Target, a putative quinol monooxygenase from Microbacteriaceae: MNDDPVAAGQAPVDLIARIRAGRGHEESVAGLLAEYGQHVSRSPGTLRFEVYRDADDSSRFVVLERYADQAAFEHHLADPANAEFNGAIAGMVTGASELQFLRS

Starting nanobody: QVQLVQSGGGLVQAGGSLRLSCAASVRIFNFLTVGWYRQAPGKQRELVADITSGGSTNYADSGKGRFTISRDNAKNTVYLQMNRLKPEDTAVYYCHANLGEYYRYEAWGQGTQVTVSS

Predicted structure:
């Protein structure tokens, strides 16, 4: 109980998000991701938001994300732009979650 | 994977109250939209209420005015307070947590039985 939580809360948050656009939505998702990524990257606590498209499957996207610490990631999740983006892509993406948190 | 642990169900007489709890041991829970769904025998699972990470609430008509959803982020816990219970509230209640369409991260609790006797 008395372990220092500051060390865990101060570590960068690294994650990979993998999403798949539904058929016919590939370019819409690409455009929305690019626009969203520009917004997210303007936050001082966002250290990485890099969007990649699978070289062989244009429906698949990989996003490499890094936030300065847990508070920065929390700020990202609470940003109204996050809710707006989730609403905009509703019905355009398919498949199961492939969210992966990483440690370096 | 977030594991959701539910508690607080049981048997109660009509007009009574119960409080359901849904908890997780990880802080990412506090950033999830958390909701309660219920399923009575032979019926489809239906939304009862949900609450966003920012505290915005949404209630289905079936429990509006009688049910209150709330969250305590210090405890990584979401509560459903159910007042003036009716026999038609009898169901298995499931906690559900999700991070939205982009991350598509979600989890379900194990379910808890609520039985309201007349």
């Amino acid at each position: 109980m008395n372990d220092d939580p500051v060390a865990a809360g101060q570590a960068p948050v690294d994650l990979i998000a993998r999403i798949r656009a539904g058929r016919g939505h590939e370019e819409s998702v690409a455009g929305l991701l690019a626009e969203y990524g520009q917004h997210v990257s303007r936050s001082p606590g966002t250290l990485r938001f890099e969007v990649y498209r699978d070289a062989d499957d244009s429906s698949r996207f990989v996003v490499l994300e890094r936030y300065a610490d847990q508070a920065a990631f929390e700020h990202h999740l609470a940003d109204p732009a996050n809710a707006e983006f989730n609403g905009a892509i509703a019905g355009m993406v398919t498949g199961a979650s492939e969210l992966q948190f990483l440690r370096s | 994977q977030v594991q959701l642990v539910q508690s607080g169900g049981g048997l109660v007489q009509a007009g009574g109250s119960l409080r359901l709890s849904c908890a997780a041991s990880v802080r990412i829970f506090n950033f999830l939209t958390v909701g309660w769904y219920r399923q009575a025998p032979g019926k489809q699972r239906e939304l009862v209420a949900d609450i966003t990470s920012g505290g915005s609430t949404n209630y289905a008509d079936s429990g509006k005015g009688r049910f209150t959803i709330s969250r305590d982020n210090a405890k990584n816990t979401v509560y459903l307070q159910m007042n003036r219970l009716k026999p038609e509230d009898t169901a298995v209640y499931y906690c559900h947590a999700n991070l939205g369409e982009y991350y598509r991260y979600e989890a379900w609790g194990q379910g808890t039985q609520v039985t309201v006797s007349s």

The site is a largely hydrophobic pocket between the target's strands (Ala17, Ile19, Val63, Glu65) and helices (His76, Leu77, Phe85, Asn86), bordered by a loop running through Val93 to Leu99. The nanobody reaches it with CDR3 residues 99 to 105, while CDR1 lies alongside. Numbering is sequential along each chain, not by an antibody scheme.

All structures and changes in binding here come from computation, not experiment. Each mutant is made from and compared with the baseline, the best nanobody so far.

## Mutant 1

Q: What does F31I do in CDR1?

A: It is predicted to weaken binding. Phe31 rests against the target's Glu74 and Leu77, and the mutant has no reliable pose. A smaller, branched side chain may cover this helix less well than a flat ring.

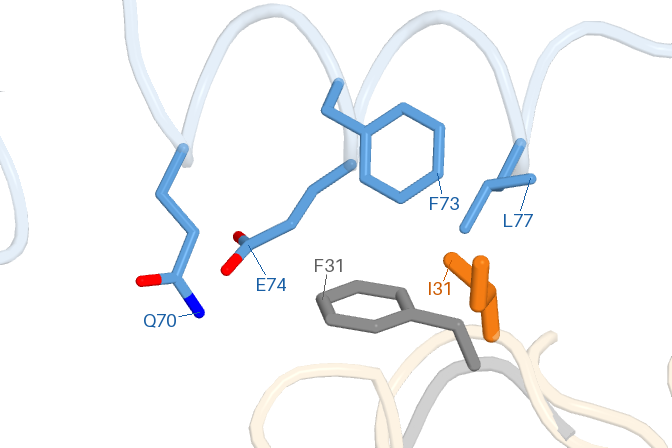
F31I laid onto the baseline pose near target Glu74 and Leu77, with the old side chain gray, the new orange and target residues blue. Each close-up shows one of several predicted models, with close polar atoms joined by dashes; the description keeps to bonds found in a majority of the models.

## Mutant 2

Q: How do F31Y, L99P and Y105W fare together?

A: They rank far worse. Binder Phe31 and Leu99 both contact target Leu77, and Tyr105 contacts target Leu99. The mutant cannot be placed confidently. Proline may distort CDR3, but any of the replacements could be responsible.

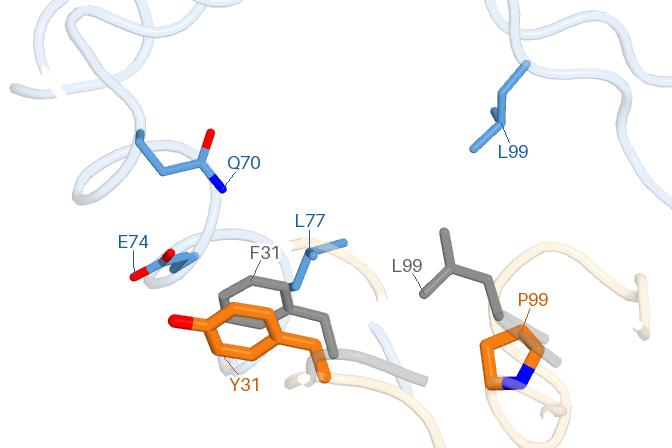
F31Y and L99P with target Gln70, Glu74, Leu77 and Leu99.

## Mutant 3

Q: What follows from the charge reversal R104E?

A: Affinity is expected to fall sharply. Arg104 lies along the target's Val93, Thr94 and Ser97 and hydrogen-bonds to its Gly95 backbone. Glutamate, which yields no dependable pose, is shorter and cannot donate that bond, a plausible cause.

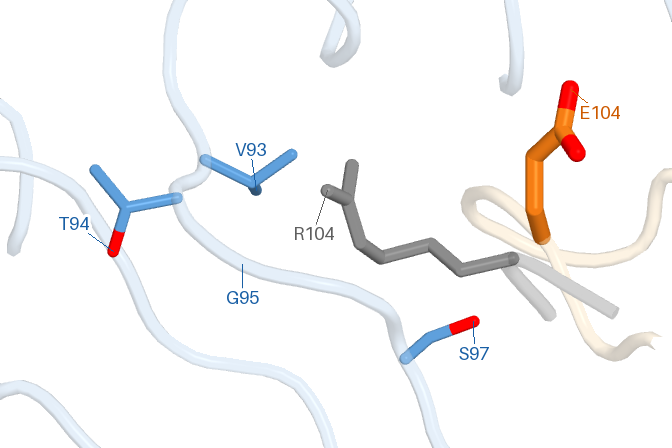
R104E with target Val93, Thr94, Gly95 and Ser97.

## Mutant 4

Q: What is the effect of R27Y, Y102R and Y105W?

A: Binding is predicted to weaken greatly, and the pose becomes uncertain. Arg27 only grazes the target, but Tyr102 sits among target Ala17, Ile19, Leu33, Val63 and Phe85 and hydrogen-bonds to Glu65. Burying arginine's charge there is probably costly, though it is not tested alone.

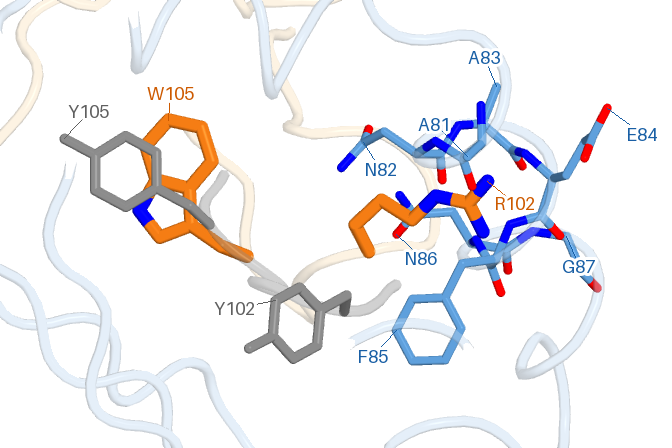
Y102R and Y105W laid onto the baseline pose, with target residues Ala81 to Gly87.

## Mutant 5

Q: Where do F31L, G100D and E101R rank?

A: Far worse than the baseline, with no trustworthy pose. Gly100 brushes target Asn86, while Glu101 bonds to that residue through its backbone and leans on target Ile89 and Ala90. Losing glycine's flexibility, reversing a charge or removing the Phe31 ring could each contribute.

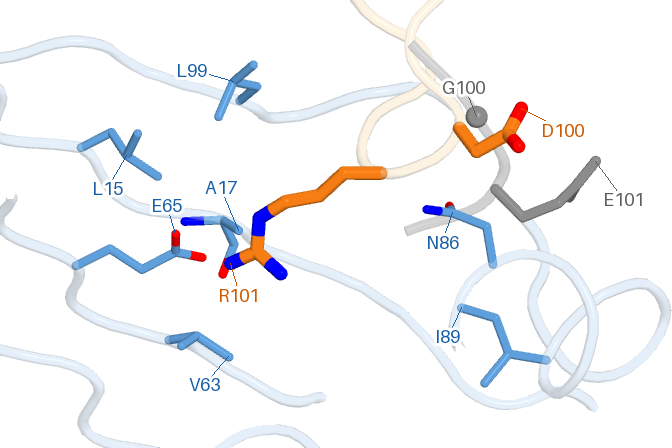
E101R and G100D laid onto the baseline pose, with target Glu65, Asn86 and Ile89.

## Mutant 6

Q: What happens with Y103F, R104G and Y105L?

A: The combination is expected to reduce affinity. Tyr103 hydrogen-bonds to target Glu65 and His76; phenylalanine lacks the hydroxyl and, in a shifted pose, moves toward target Ile19 and Phe85. Gly104 gives up arginine's loop contacts, while Leu105 still meets target Leu99. The lost polar bonds may explain the decline.

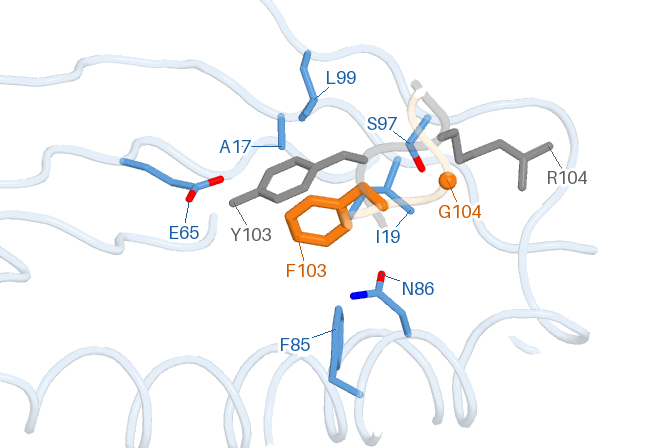
Y103F and R104G with target Ile19, Glu65, Phe85 and Ser97.

## Mutant 7

Q: How does the nanobody respond to F31M, Y102D and Y103D?

A: It ranks far worse and has no convincing pose. Besides losing the Phe31 ring, it trades both pocket tyrosines for short, negative side chains. These would likely leave space unfilled and repel target Glu65.

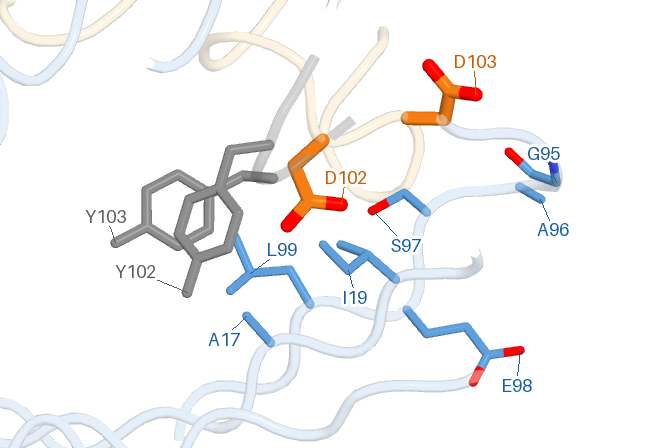
Y102D and Y103D laid onto the baseline pose, with target Ala17, Ile19, Ser97 and Leu99.

## Mutant 8

Q: What does Y105L do on its own?

A: It is predicted to strengthen binding and becomes the baseline. Like tyrosine, leucine contacts target Leu99, and a compact aliphatic partner may fit it better.

The pose also shifts. Phe31 leaves target Glu74 and Leu77 for Val13 and Phe101, binder Glu101 loses its bond to target Asn86, and Arg27 approaches the like-charged target Arg103. These changes do not obviously explain the gain.

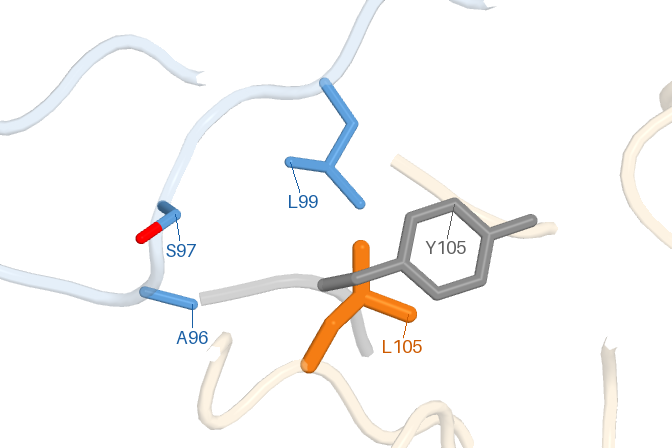
Y105L with target Ala96, Ser97 and Leu99.

## Mutant 9

Q: What comes of Y103P?

A: A large drop in affinity is expected, and no clear pose emerges. Tyr103 hydrogen-bonds to target Glu65 and His76 and pairs backbone to backbone with target Ser97. Proline has no aromatic ring, hydroxyl or backbone NH, so it probably undermines both packing and bonding.

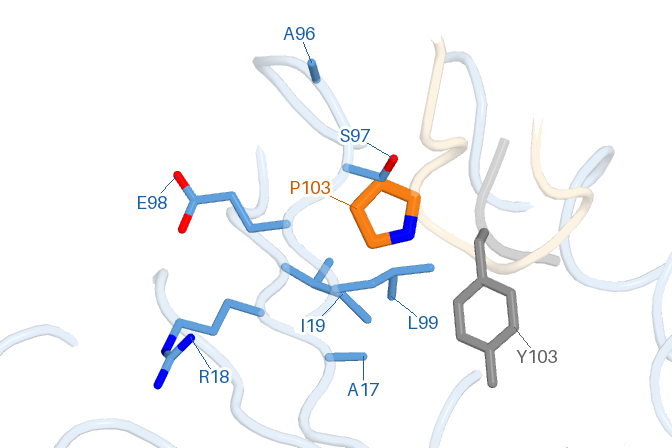
Y103P with target Ala17, Ile19, Ser97 and Leu99.

## Mutant 10

Q: How do F31W, S53Y and R104S compare with the baseline?

A: They rank far worse. As the pose moves, Trp31 exchanges target Val13 for Leu77, and Tyr53 in CDR2 bonds to the backbone of target Glu74, a residue Ser53 also bonds to. Ser104 loses arginine's bond to target Gly95, and binder Glu101 nears target Glu65. That loss and the repulsion may outweigh the added packing.

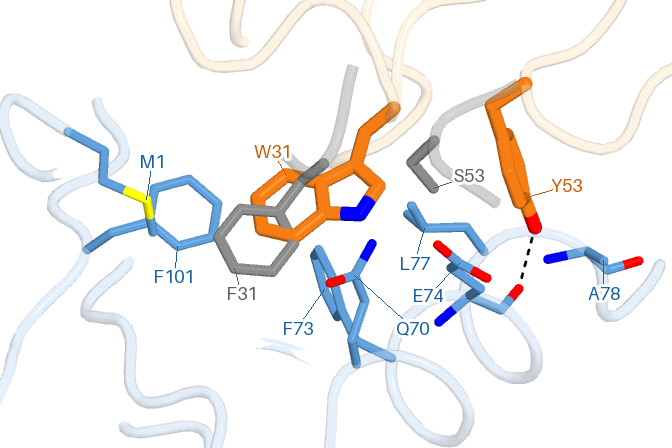
F31W and S53Y with target Phe73, Glu74, Leu77 and Phe101.

## Mutant 11

Q: What is the result of S53M?

A: Predicted binding is essentially unchanged, and the baseline stays. Serine's hydrogen bond to target Glu74 gives way to methionine packing against target Gln70 and Glu74, apparently an even trade.

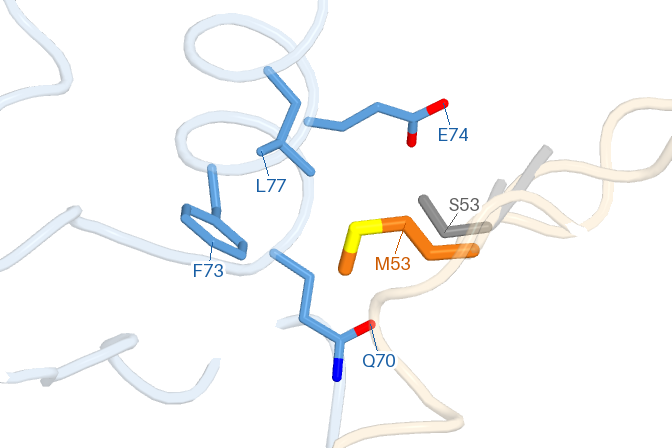
S53M with target Gln70, Phe73, Glu74 and Leu77.

## Mutant 12

Q: What do T33I, Y102F and L105Y bring?

A: They are predicted to weaken binding substantially. Position 33 makes no lasting contact either way. In a shifted pose, the ring at 102 moves from target Tyr36 and His76 toward Ala17, Ile19 and Val63. Tyr105 adds a backbone bond to target Ser97, while Ser53 loses its bond to target Glu74. The contacts offer no clear explanation, though L105Y undoes an earlier gain.

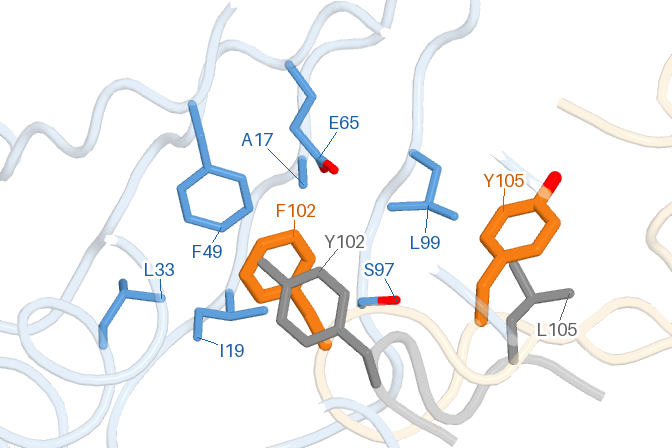
Y102F and L105Y with target Ile19, Phe49, Glu65, Ser97 and Leu99.

## Mutant 13

Q: How do the CDR1 replacements I28L, N30S and L32M fare?

A: They are expected to enhance affinity, and all three join Y105L in the baseline. Ile28 packs against target Phe101, whereas Leu28 only skims target Phe73 and Leu77. Neither Ser30 nor Met32 holds a steady contact.

The benefit seems indirect. The pose shifts, Arg27 leaves target Arg103 to form a salt bridge with Glu74, and Phe31 returns to target Glu74 and Leu77. No single replacement can be credited.

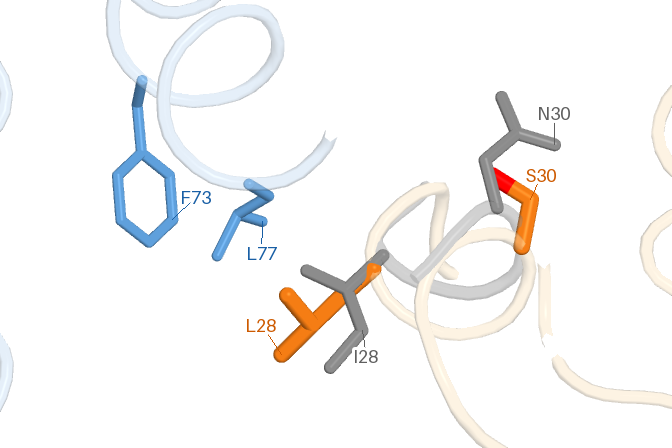
I28L and N30S near target Phe73 and Leu77, with the old binder laid onto the new pose.

## Mutant 14

Q: What does R104Y do?

A: It ranks far worse, leaving the pose unresolved. Arginine follows the target's Val93 to Ser97 loop and bonds to the Gly95 backbone. A rigid, neutral ring probably cannot reproduce that flexible reach and bonding geometry.

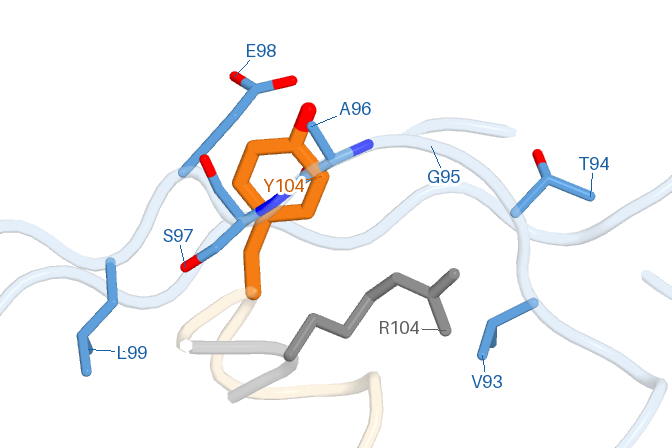
R104Y laid onto the baseline pose, with target residues Val93 to Leu99.

## Mutant 15

Q: What follows when L28I, M32L and L105Y restore three starting residues?

A: Binding is predicted to be much weaker. Ile28 regains target Phe101, position 32 stays out of steady contact, and Tyr105 still meets target Leu99. Ser30 and Phe31 gain contacts, but Arg27 loses its salt bridge to target Glu74 and Tyr102 loses target Val63. The result suggests that N30S alone does not carry the earlier gain.

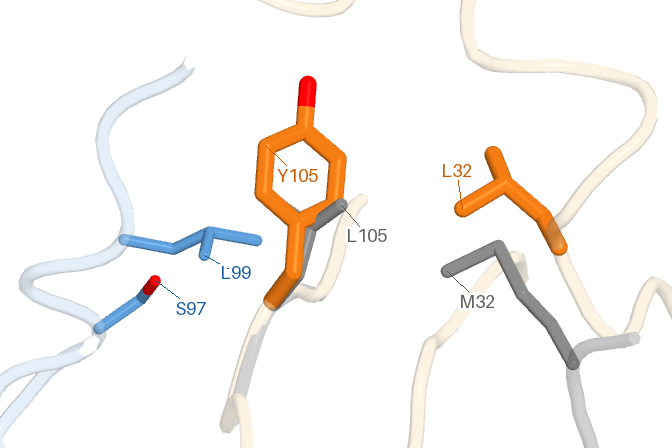
L105Y and M32L with target Ser97 and Leu99.

## Mutant 16

Q: What is the outcome of R27Q, E101Q and Y102R?

A: Expected affinity drops steeply, and no pose is credible. Glutamine at 27 cannot form the salt bridge with target Glu74, and arginine at 102 again brings charge to a mostly hydrophobic pocket. Both are plausible causes, and E101Q's share is unknown.

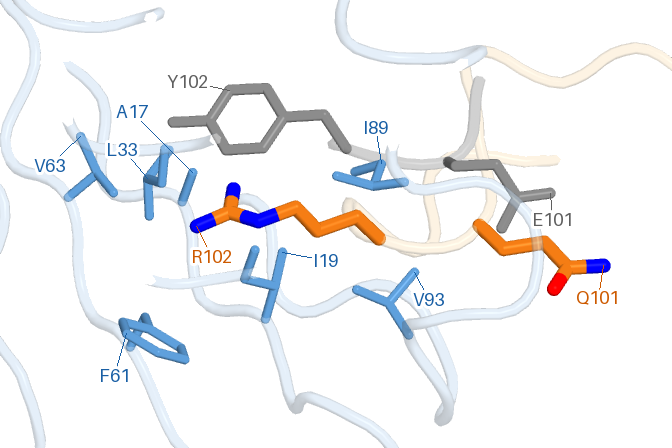
Y102R and E101Q laid onto the baseline pose, with target Ile19, Leu33, Val63 and Ile89.

## Mutant 17

Q: How does Y103R rank?

A: Far worse. Arginine might in principle pair with target Glu65, but the nanobody adopts a different pose, with Arg103 at target Val93 and the Gly95 backbone. Tyrosine's packing and its bonds to target Glu65 and His76 disappear, suggesting that this spot needs a ring with a polar tip.

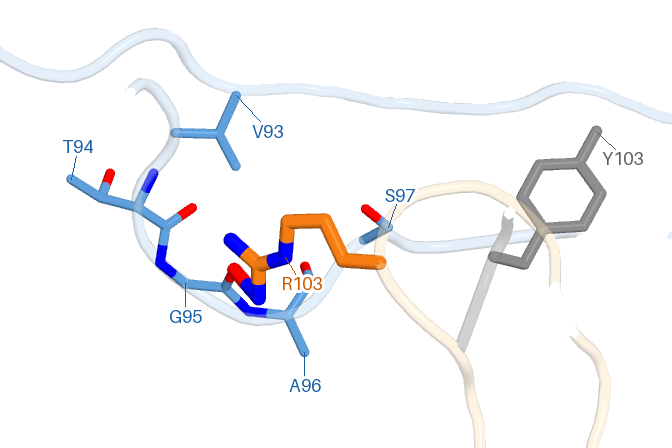
Y103R with target residues Val93 to Ser97, the old binder laid onto the new pose.

## Mutant 18

Q: What happens with the conservative replacements F31Y, Y102F and R104K?

A: They are predicted to weaken binding markedly. Tyr31 keeps phenylalanine's contacts and adds target Ala78. Phe102 reaches more hydrophobic residues but loses the hydrogen bond to target Glu65, and Lys104 follows the loop without bonding to target Gly95. The extra packing apparently fails to make up for those bonds.

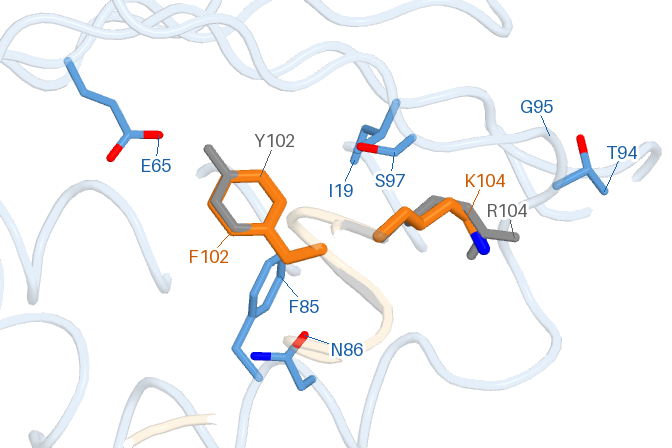
Y102F and R104K with target Ile19, Glu65, Phe85 and Gly95.

## The final design

The best design overall is mutant 13, carrying I28L, N30S, L32M and Y105L. It ranks far better than the start, with moderate confidence in its predicted interface.

Final nanobody: QVQLVQSGGGLVQAGGSLRLSCAASVRLFSFMTVGWYRQAPGKQRELVADITSGGSTNYADSGKGRFTISRDNAKNTVYLQMNRLKPEDTAVYYCHANLGEYYRLEAWGQGTQVTVSS

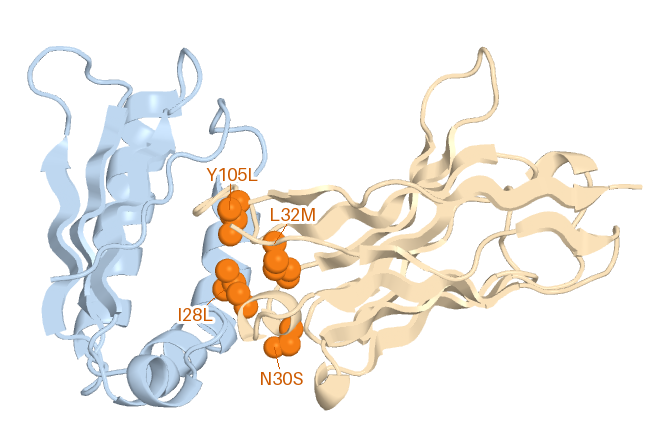
The final complex, with the target pale blue, the binder pale orange and side chains that differ from the start as orange spheres.

## What this target wants

The predictions favor tyrosines at binder positions 102 and 103, whose rings fill the pocket while their hydroxyls bond to target Glu65 and, from 103, His76. They favor arginine at 104 to reach the target's Gly95 backbone, and leucine over tyrosine at 105 against target Leu99. Binder residues 101 to 103 add backbone bonds to target Asn86 and Ser97.

In CDR1, the preferred arrangement puts Phe31 against target Glu74 and Leu77 and pairs Arg27 with Glu74, with Leu28, Ser30 and Met32 favored as a set. Position 53 tolerates serine or methionine.

The predictions argue against charge at 102 or 103, proline in the contacting stretch of CDR3, replacing Arg104 or Phe31, and trading the pocket's hydrogen bonds for more packing. The single replacements at 31, 103 and 104 give the firmest warnings, since the others rest on combined changes.